Student: The target is the N-terminal domain of a Spirochaetota type II secretion protein, GspE: MKKKPAASRIGETLVRIGAMTEAQVKEVLYIQREKYNFEKMFGEIALELQLVDQETIEKILSGAYASPPGSP

The starting antibody Fv is: VH: EVQLVESGGGLVQPGRSLRLSCAASGFTISDFEMHWVRQVPGKGLEWVSGITRLVGVTGYVKSVKGRFTISRDNAKNSLYLQMNSLRAEDTALYYCVKVEYLDGGKSYFDSWGQGTLVTVSS VL: DIQMTQSPSTLSASVGDRVTITCRASQSISSNLAWYQQKPGKAPKFLIYKASNLARGTPSRFSGSGDGTEFSLTISSLQPDDFATYYCLEYYSPLWTFGQGTKVEIK

Modelled complex:
Amino acid sequence: MKKKPAASRIGETLVRIGAMTEAQVKEVLYIQREKYNFEKMFGEIALELQLVDQETIEKILSGAYASPPGSP
Amino acid sequence: EVQLVESGGGLVQPGRSLRLSCAASGFTISDFEMHWVRQVPGKGLEWVSGITRLVGVTGYVKSVKGRFTISRDNAKNSLYLQMNSLRAEDTALYYCVKVEYLDGGKSYFDSWGQGTLVTVSS
Amino acid sequence: DIQMTQSPSTLSASVGDRVTITCRASQSISSNLAWYQQKPGKAPKFLIYKASNLARGTPSRFSGSGDGTEFSLTISSLQPDDFATYYCLEYYSPLWTFGQGTKVEIK
């Protein structure tokens, strides 16, 4: 089973837990591409825009919101 | 032709409120990142606030956060800065600035208005 | 959070001189630095973006260099039209920071 890139999973997770909307994730991805050429991480941009707090990002990176393997 | 015209400045007492407007023409304001930048007469430039394109995520310099609100009205193609609880140190010429990035940030373009003067004095 | 330190504060020069202005960032801003020129009573004029690219209409005597934390603006042969105040801007952060400015005045 191949894993998705970490940036893609962070955005999907943030929407799933209600921390960001799909529109906000799309805008951060746009900024990451068009302003930063992917040289700045999704989480860093989202934090600087105050869309998410540091504690939430740290929990995601530690796997606190990971989906269980084999879930339906 | 791209134009940005600021208005709404004036003389106001400390503690009062003022709303600045920036009328945009020649482009759709929601397609671009927009900013307010101020300059105390005889002093340097200071960034005040910004709003991202499409969704409109906002940011503020610490000295104005909680007192100032940046917003836009797409129907009027205008940017606003609502300034509450004004202080003497908010006295400045306020500029409206349009920004665009292209090609992964290899290109950057801006346009500035002429500015509108805010004087906060007893 | 990013601090921009611009030097010198004032620079006296003659027409024809080569002048260099520097700007230092407190942390890496990649190459996301712009330079502006401002004359009294006028809005700032955009000169250089992405540290080294001349904006449309910027005379070729202007050049920019730098990456990371140290940047410079050079005017190869100063002209009468170039006496002005110059500002750097980091736009790496969504929360922009300007340098304090450098006034270039006639000697």

How does it sit?

Tutor: Every structure and outcome here is computed, with nothing measured. H: and L: mark the antibody's heavy and light chains, each numbered sequentially; unprefixed residues are the target's.

The site is largely helical. In CDR-H2, H:T52 and H:V55 hydrogen-bond to E27, H:R53 rests on Y30, and H:V57 meets L49 and L51. In CDR-H3, H:Y101 lies against K35 and H:G105 binds E34. CDR-L3 spans K35, Y36, K40, E48 and L49.

Student: What does L:P94G do? That CDR-L3 proline rests on E48 and L49.

Tutor: It underperforms in silico. Glycine forms a backbone hydrogen bond to E48 but gives up the packing. H:E33 gains a salt bridge with K35, while L:Y91 loses its bond there. The missing nonpolar surface probably outweighs the gains.

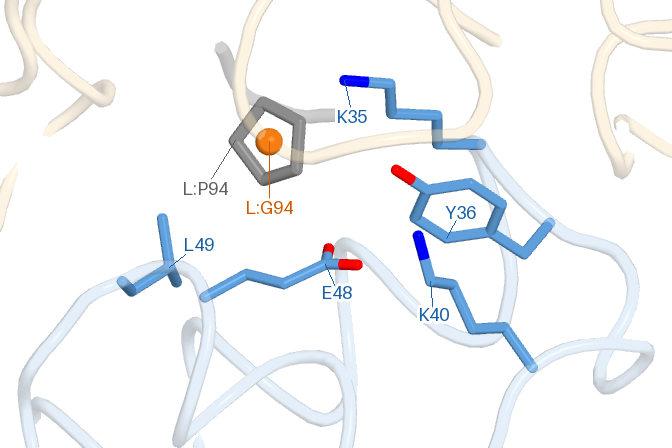
L:P94G near Y36, E48 and L49, with the old side chain gray, the new one orange and target residues blue. Here and below, any dashes link polar atoms that lie close in one sampled model; the text follows the consensus of the predictions, so the two can differ.

Student: And L:Y92P? This CDR-L3 tyrosine lies against Y36 and K40, and its backbone hydrogen-bonds to both.

Tutor: The mutation is predicted to be neutral, so the parent sequence stays. Proline only grazes K35, Y36 and E48, and L:P94 loses its packing on E48. A new hydrogen bond from L:S93 to K35 may compensate.

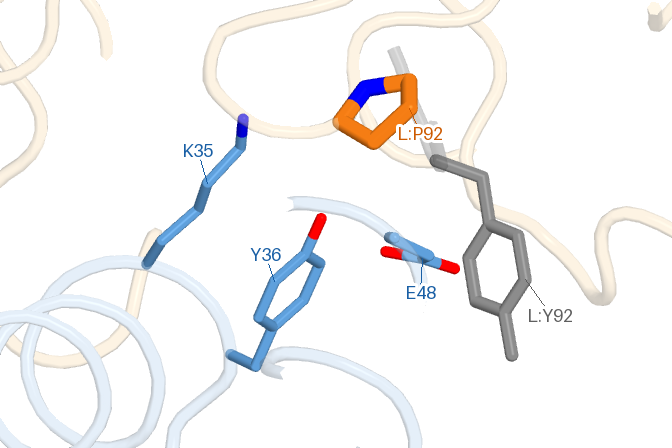
L:Y92P near K35, Y36 and E48, with the old binder overlaid on the new pose.

Student: What about L:Y92I, replacing the same ring beside Y36 and K40?

Tutor: This variant underperforms, and its placement is too uncertain to assign contacts. Hydrophobicity alone apparently cannot stand in for tyrosine.

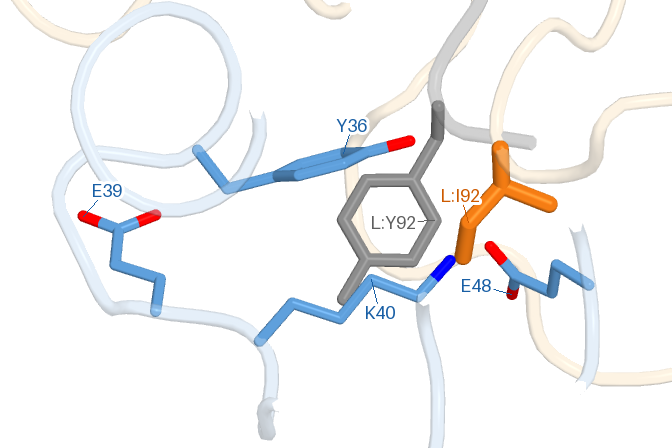
L:Y92I with Y36, E39, K40 and E48.

Student: Suppose that tyrosine gives way to a charged residue, L:Y92K?

Tutor: That is predicted to be strongly deleterious. No reliable pose emerges, so repulsion from K40 is only a guess.

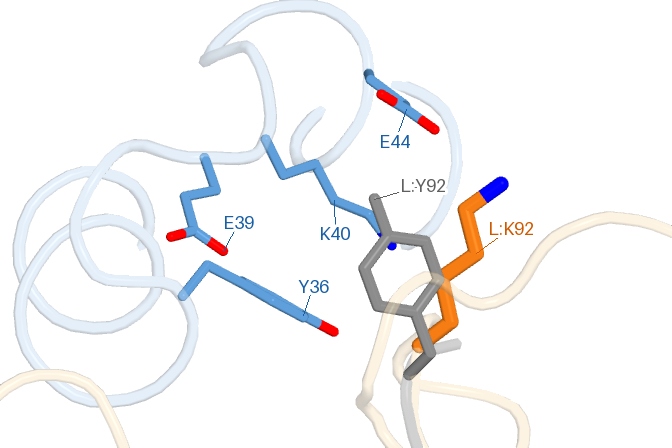
L:Y92K with Y36, E39, K40 and E44.

Student: In CDR-H3, H:G105 shares a backbone-to-backbone hydrogen bond with E34. How does H:G105D fare?

Tutor: It underperforms the parent sequence in silico, with no dependable binding pose. Aspartate might crowd this close approach or repel E34.

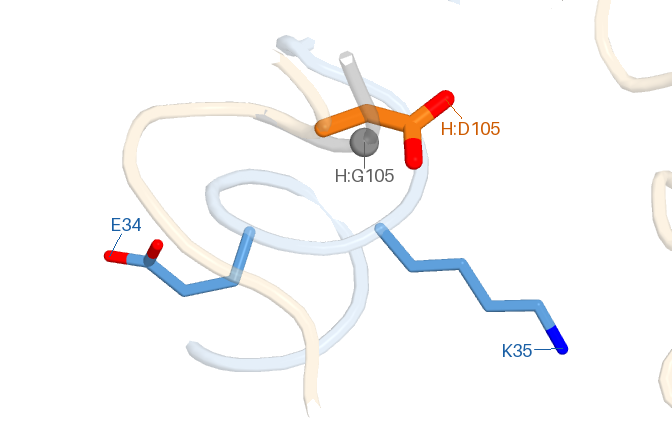
H:G105D beside E34 and K35.

Student: And H:L102R, where the CDR-H3 leucine just brushes E34?

Tutor: It is predicted to be beneficial and becomes the parent sequence. Arginine also hardly reaches E34, but H:G104 gains a backbone-to-backbone hydrogen bond with R33. The benefit may be indirect, through loop shape or a positive charge near an acidic residue.

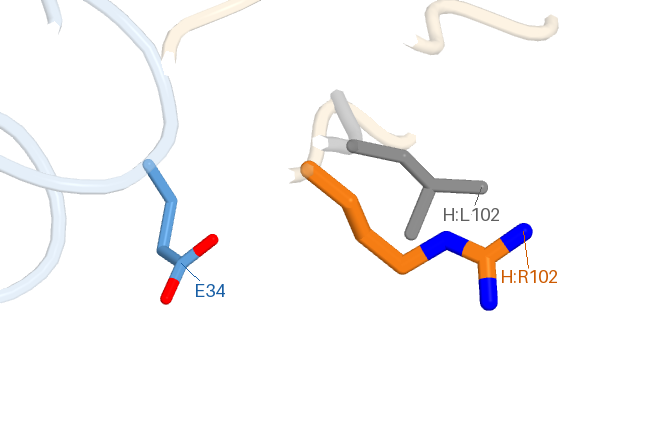
H:L102R near E34.

Student: L:W96 in CDR-L3 has no consistent contact with the target. What comes of L:W96E?

Tutor: The prediction is deleterious. Glutamate only skims K35. H:T52 and H:V55 gain hydrogen bonds to E27 and H:V55 meets Q24, but a salt bridge between H:R53 and E27 disappears. The tryptophan may support the antibody's own loops.

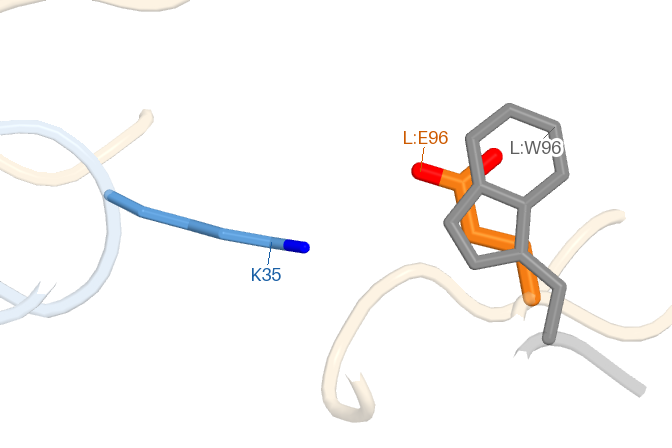
L:W96E near K35.

Student: H:D103 in CDR-H3 bonds to E34 through its backbone, with the two negative charges close together. What about H:D103T?

Tutor: The variant underperforms in silico. The backbone bond survives, the like-charge pairing goes, H:V55 meets Q24, and L:K50 gains a salt bridge with E39. These contacts don't explain the loss; aspartate perhaps helps shape the loop.

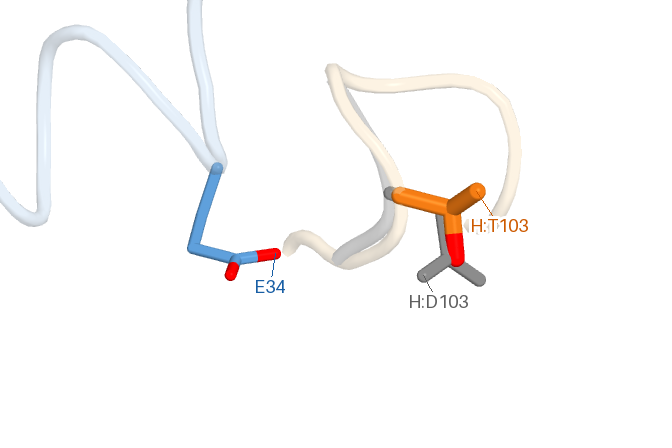
H:D103T beside E34.

Student: How does L:Y92Q do, at the tyrosine lying against Y36 and K40?

Tutor: It is predicted to be deleterious. Glutamine keeps both backbone bonds but loses the packing, while H:V55 picks up Q24. In this pose, the ring seems to add something those bonds cannot supply.

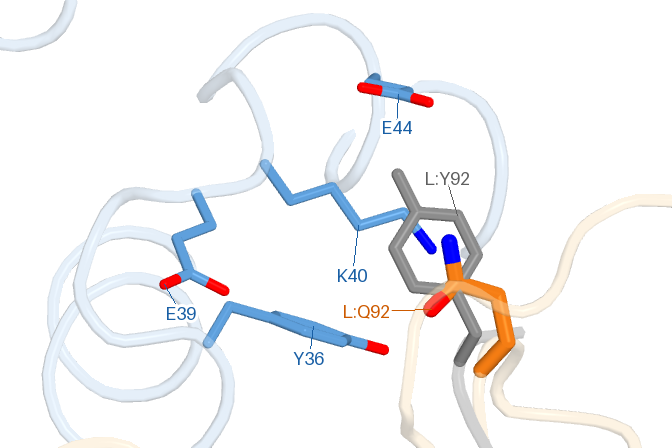
L:Y92Q with Y36, E39, K40 and E44.

Student: And H:L54I, at a CDR-H2 leucine that scarcely reaches E27?

Tutor: It performs on a par with the parent sequence in silico and is not kept. Isoleucine is equally peripheral, though H:V55 gains contact with Q24. Swapping isomers at such a light contact probably changes little.

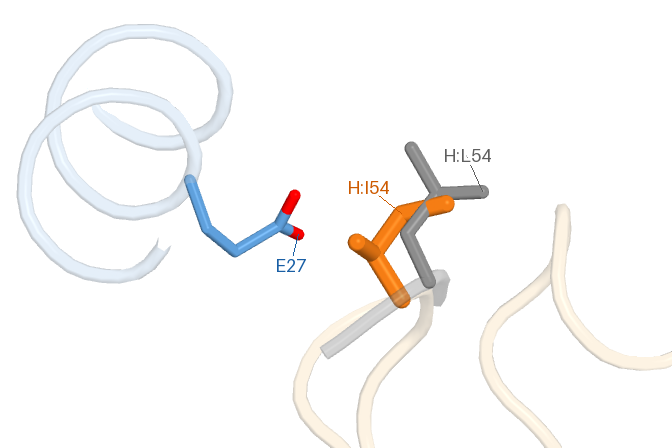
H:L54I near E27.

Student: What if valine takes the tyrosine's place against Y36 and K40, L:Y92V?

Tutor: It underperforms by a wide margin, and no trustworthy pose results. Like isoleucine, valine branches close to the backbone, which may suit this loop poorly. Size alone can't be the reason, since proline is tolerated.

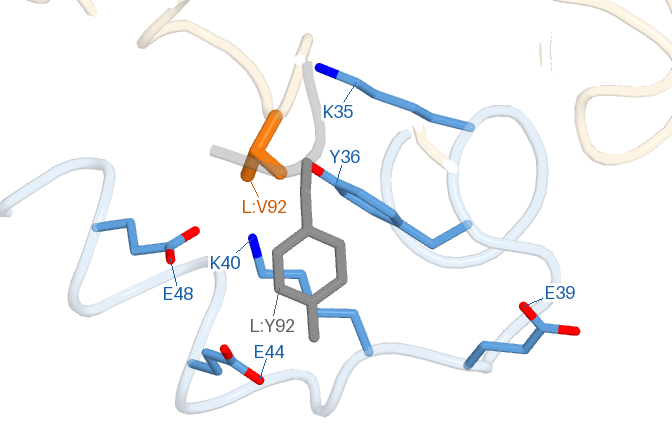
L:Y92V overlaid on the earlier design's pose, with Y36, K40, E44 and E48.

Student: Back at the proline resting on E48 and L49, what does L:P94F do?

Tutor: It outperforms in silico and joins H:L102R in the parent sequence. Phenylalanine keeps the packing and adds a backbone hydrogen bond to E48. H:T52 and H:L54 also gain bonds to E27, with H:L54 settling against it, as H:R53 loses its salt bridge. Unlike proline, phenylalanine has a backbone NH to donate, and unlike glycine it covers L49; that combination likely helps.

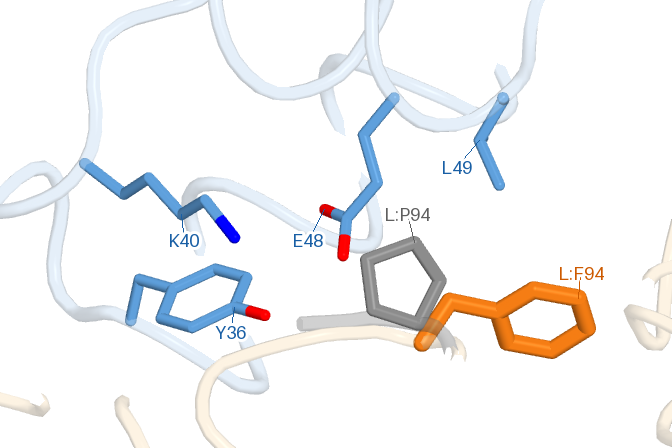
L:P94F with Y36, K40, E48 and L49.

Student: H:L54 now lies against K26 and E27, with a backbone bond to E27. How does H:L54I fare here?

Tutor: It is predicted to be neutral, and leucine stays. Isoleucine retains both interactions with E27 and trades K26 for Y30, apparently an even exchange.

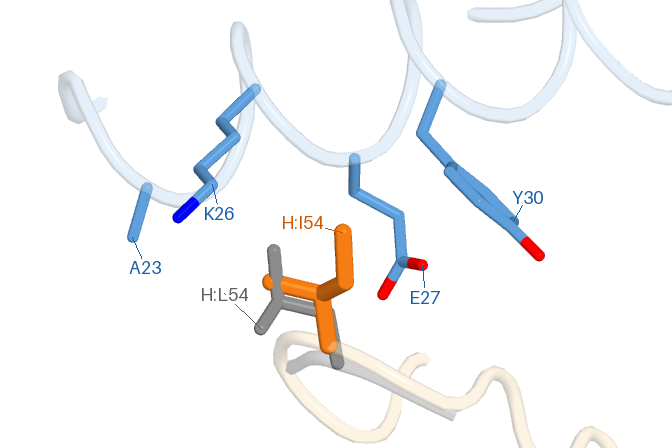
H:L54I with A23, K26, E27 and Y30.

Student: L:S93 in CDR-L3 hydrogen-bonds to E48. What about L:S93T?

Tutor: No real change is predicted, so serine remains. Threonine leans on E48 instead of bonding to it, and the packing may offset the lost bond.

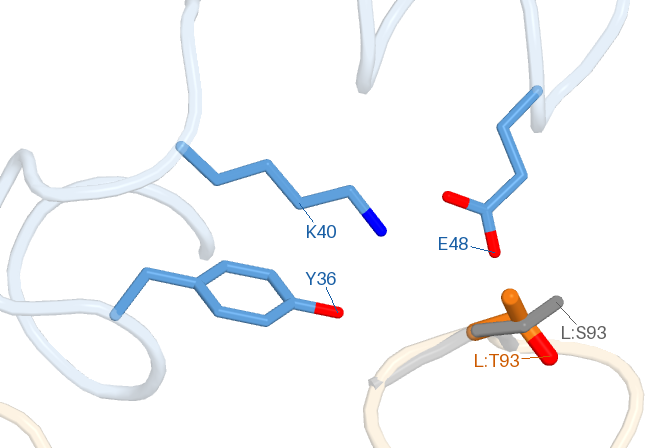
L:S93T with Y36, K40 and E48.

Student: And L:F94R, replacing the ring that covers E48 and L49 while its backbone bonds to E48?

Tutor: This one heavily underperforms in silico. Arginine still lies against both and bonds to the backbone of E48, but forms no salt bridge. H:T52 and H:L54 lose their bonds to E27, although H:R53 regains its salt bridge there and L:S30 bonds to E39. A charged group probably suits the surface by L49 poorly, and may unsettle CDR-H2.

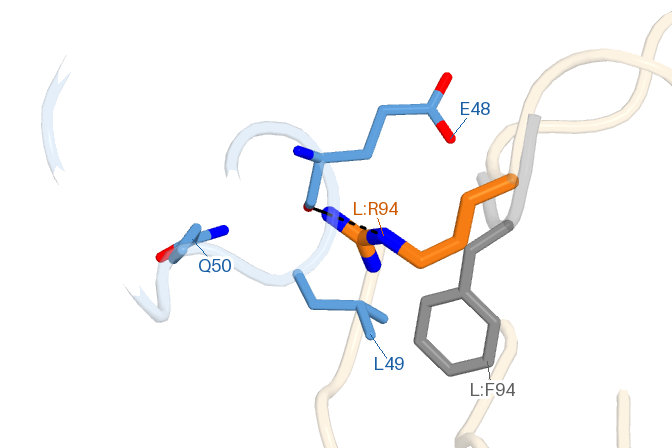
L:F94R with E48, L49 and Q50.

Student: What happens with L:L95H, where the CDR-L3 leucine only grazes E48?

Tutor: The predicted effect is neutral, and it is not adopted. Histidine makes similarly faint contact, and L:S93 loses its bond to E48, again suggesting that bond is dispensable.

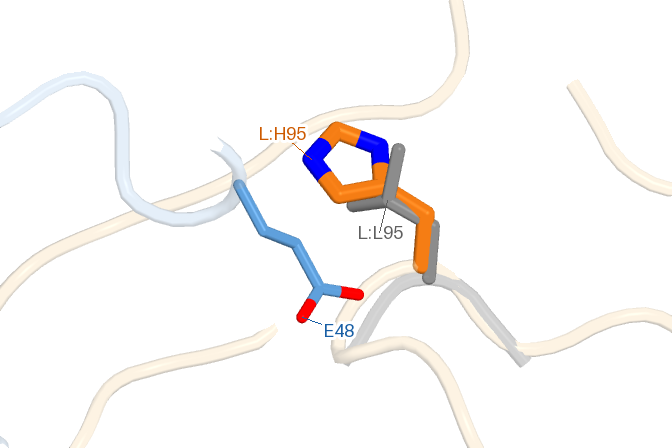
L:L95H near E48.

Student: Which design comes out best overall?

Tutor: H:L102R + L:P94F, which far outperforms the start in silico, with a moderately confident predicted interface. Its sequence is: VH: EVQLVESGGGLVQPGRSLRLSCAASGFTISDFEMHWVRQVPGKGLEWVSGITRLVGVTGYVKSVKGRFTISRDNAKNSLYLQMNSLRAEDTALYYCVKVEYRDGGKSYFDSWGQGTLVTVSS VL: DIQMTQSPSTLSASVGDRVTITCRASQSISSNLAWYQQKPGKAPKFLIYKASNLARGTPSRFSGSGDGTEFSLTISSLQPDDFATYYCLEYYSFLWTFGQGTKVEIK

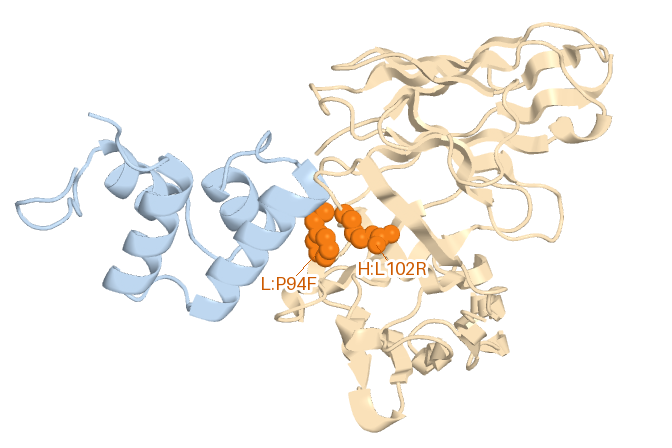
The whole final complex, target pale blue and binder pale orange, with the H:L102R and L:P94F side chains as orange spheres.

Student: So what does this target want from a binder?

Tutor: The predictions favor many backbone hydrogen bonds backed by well-placed packing. CDR-H2 surrounds E27 using H:T52 through H:V55, with leucine or isoleucine at H:54, while H:V57 covers L49 and L51. CDR-H3 sets H:Y101 against Y30, E34 and K35, and bonds its backbone to R33 and E34. It does best with arginine at H:102, aspartate at H:103 and glycine at H:105.

In CDR-L3, the predictions favor phenylalanine at L:94 over E48 and L49. They also favor keeping tyrosine at L:92, where it meets Y36 and K40 and hydrogen-bonds to E44; among the replacements, only proline holds level. L:93 and L:95 tolerate the changes tried.

They argue against glycine or arginine at L:94, against lysine, valine, isoleucine or glutamine at L:92, and against acids replacing H:G105 or L:W96. Simple charge matching is an unreliable guide here: both placing arginine beside E48 and removing the aspartate beside E34 underperform in silico.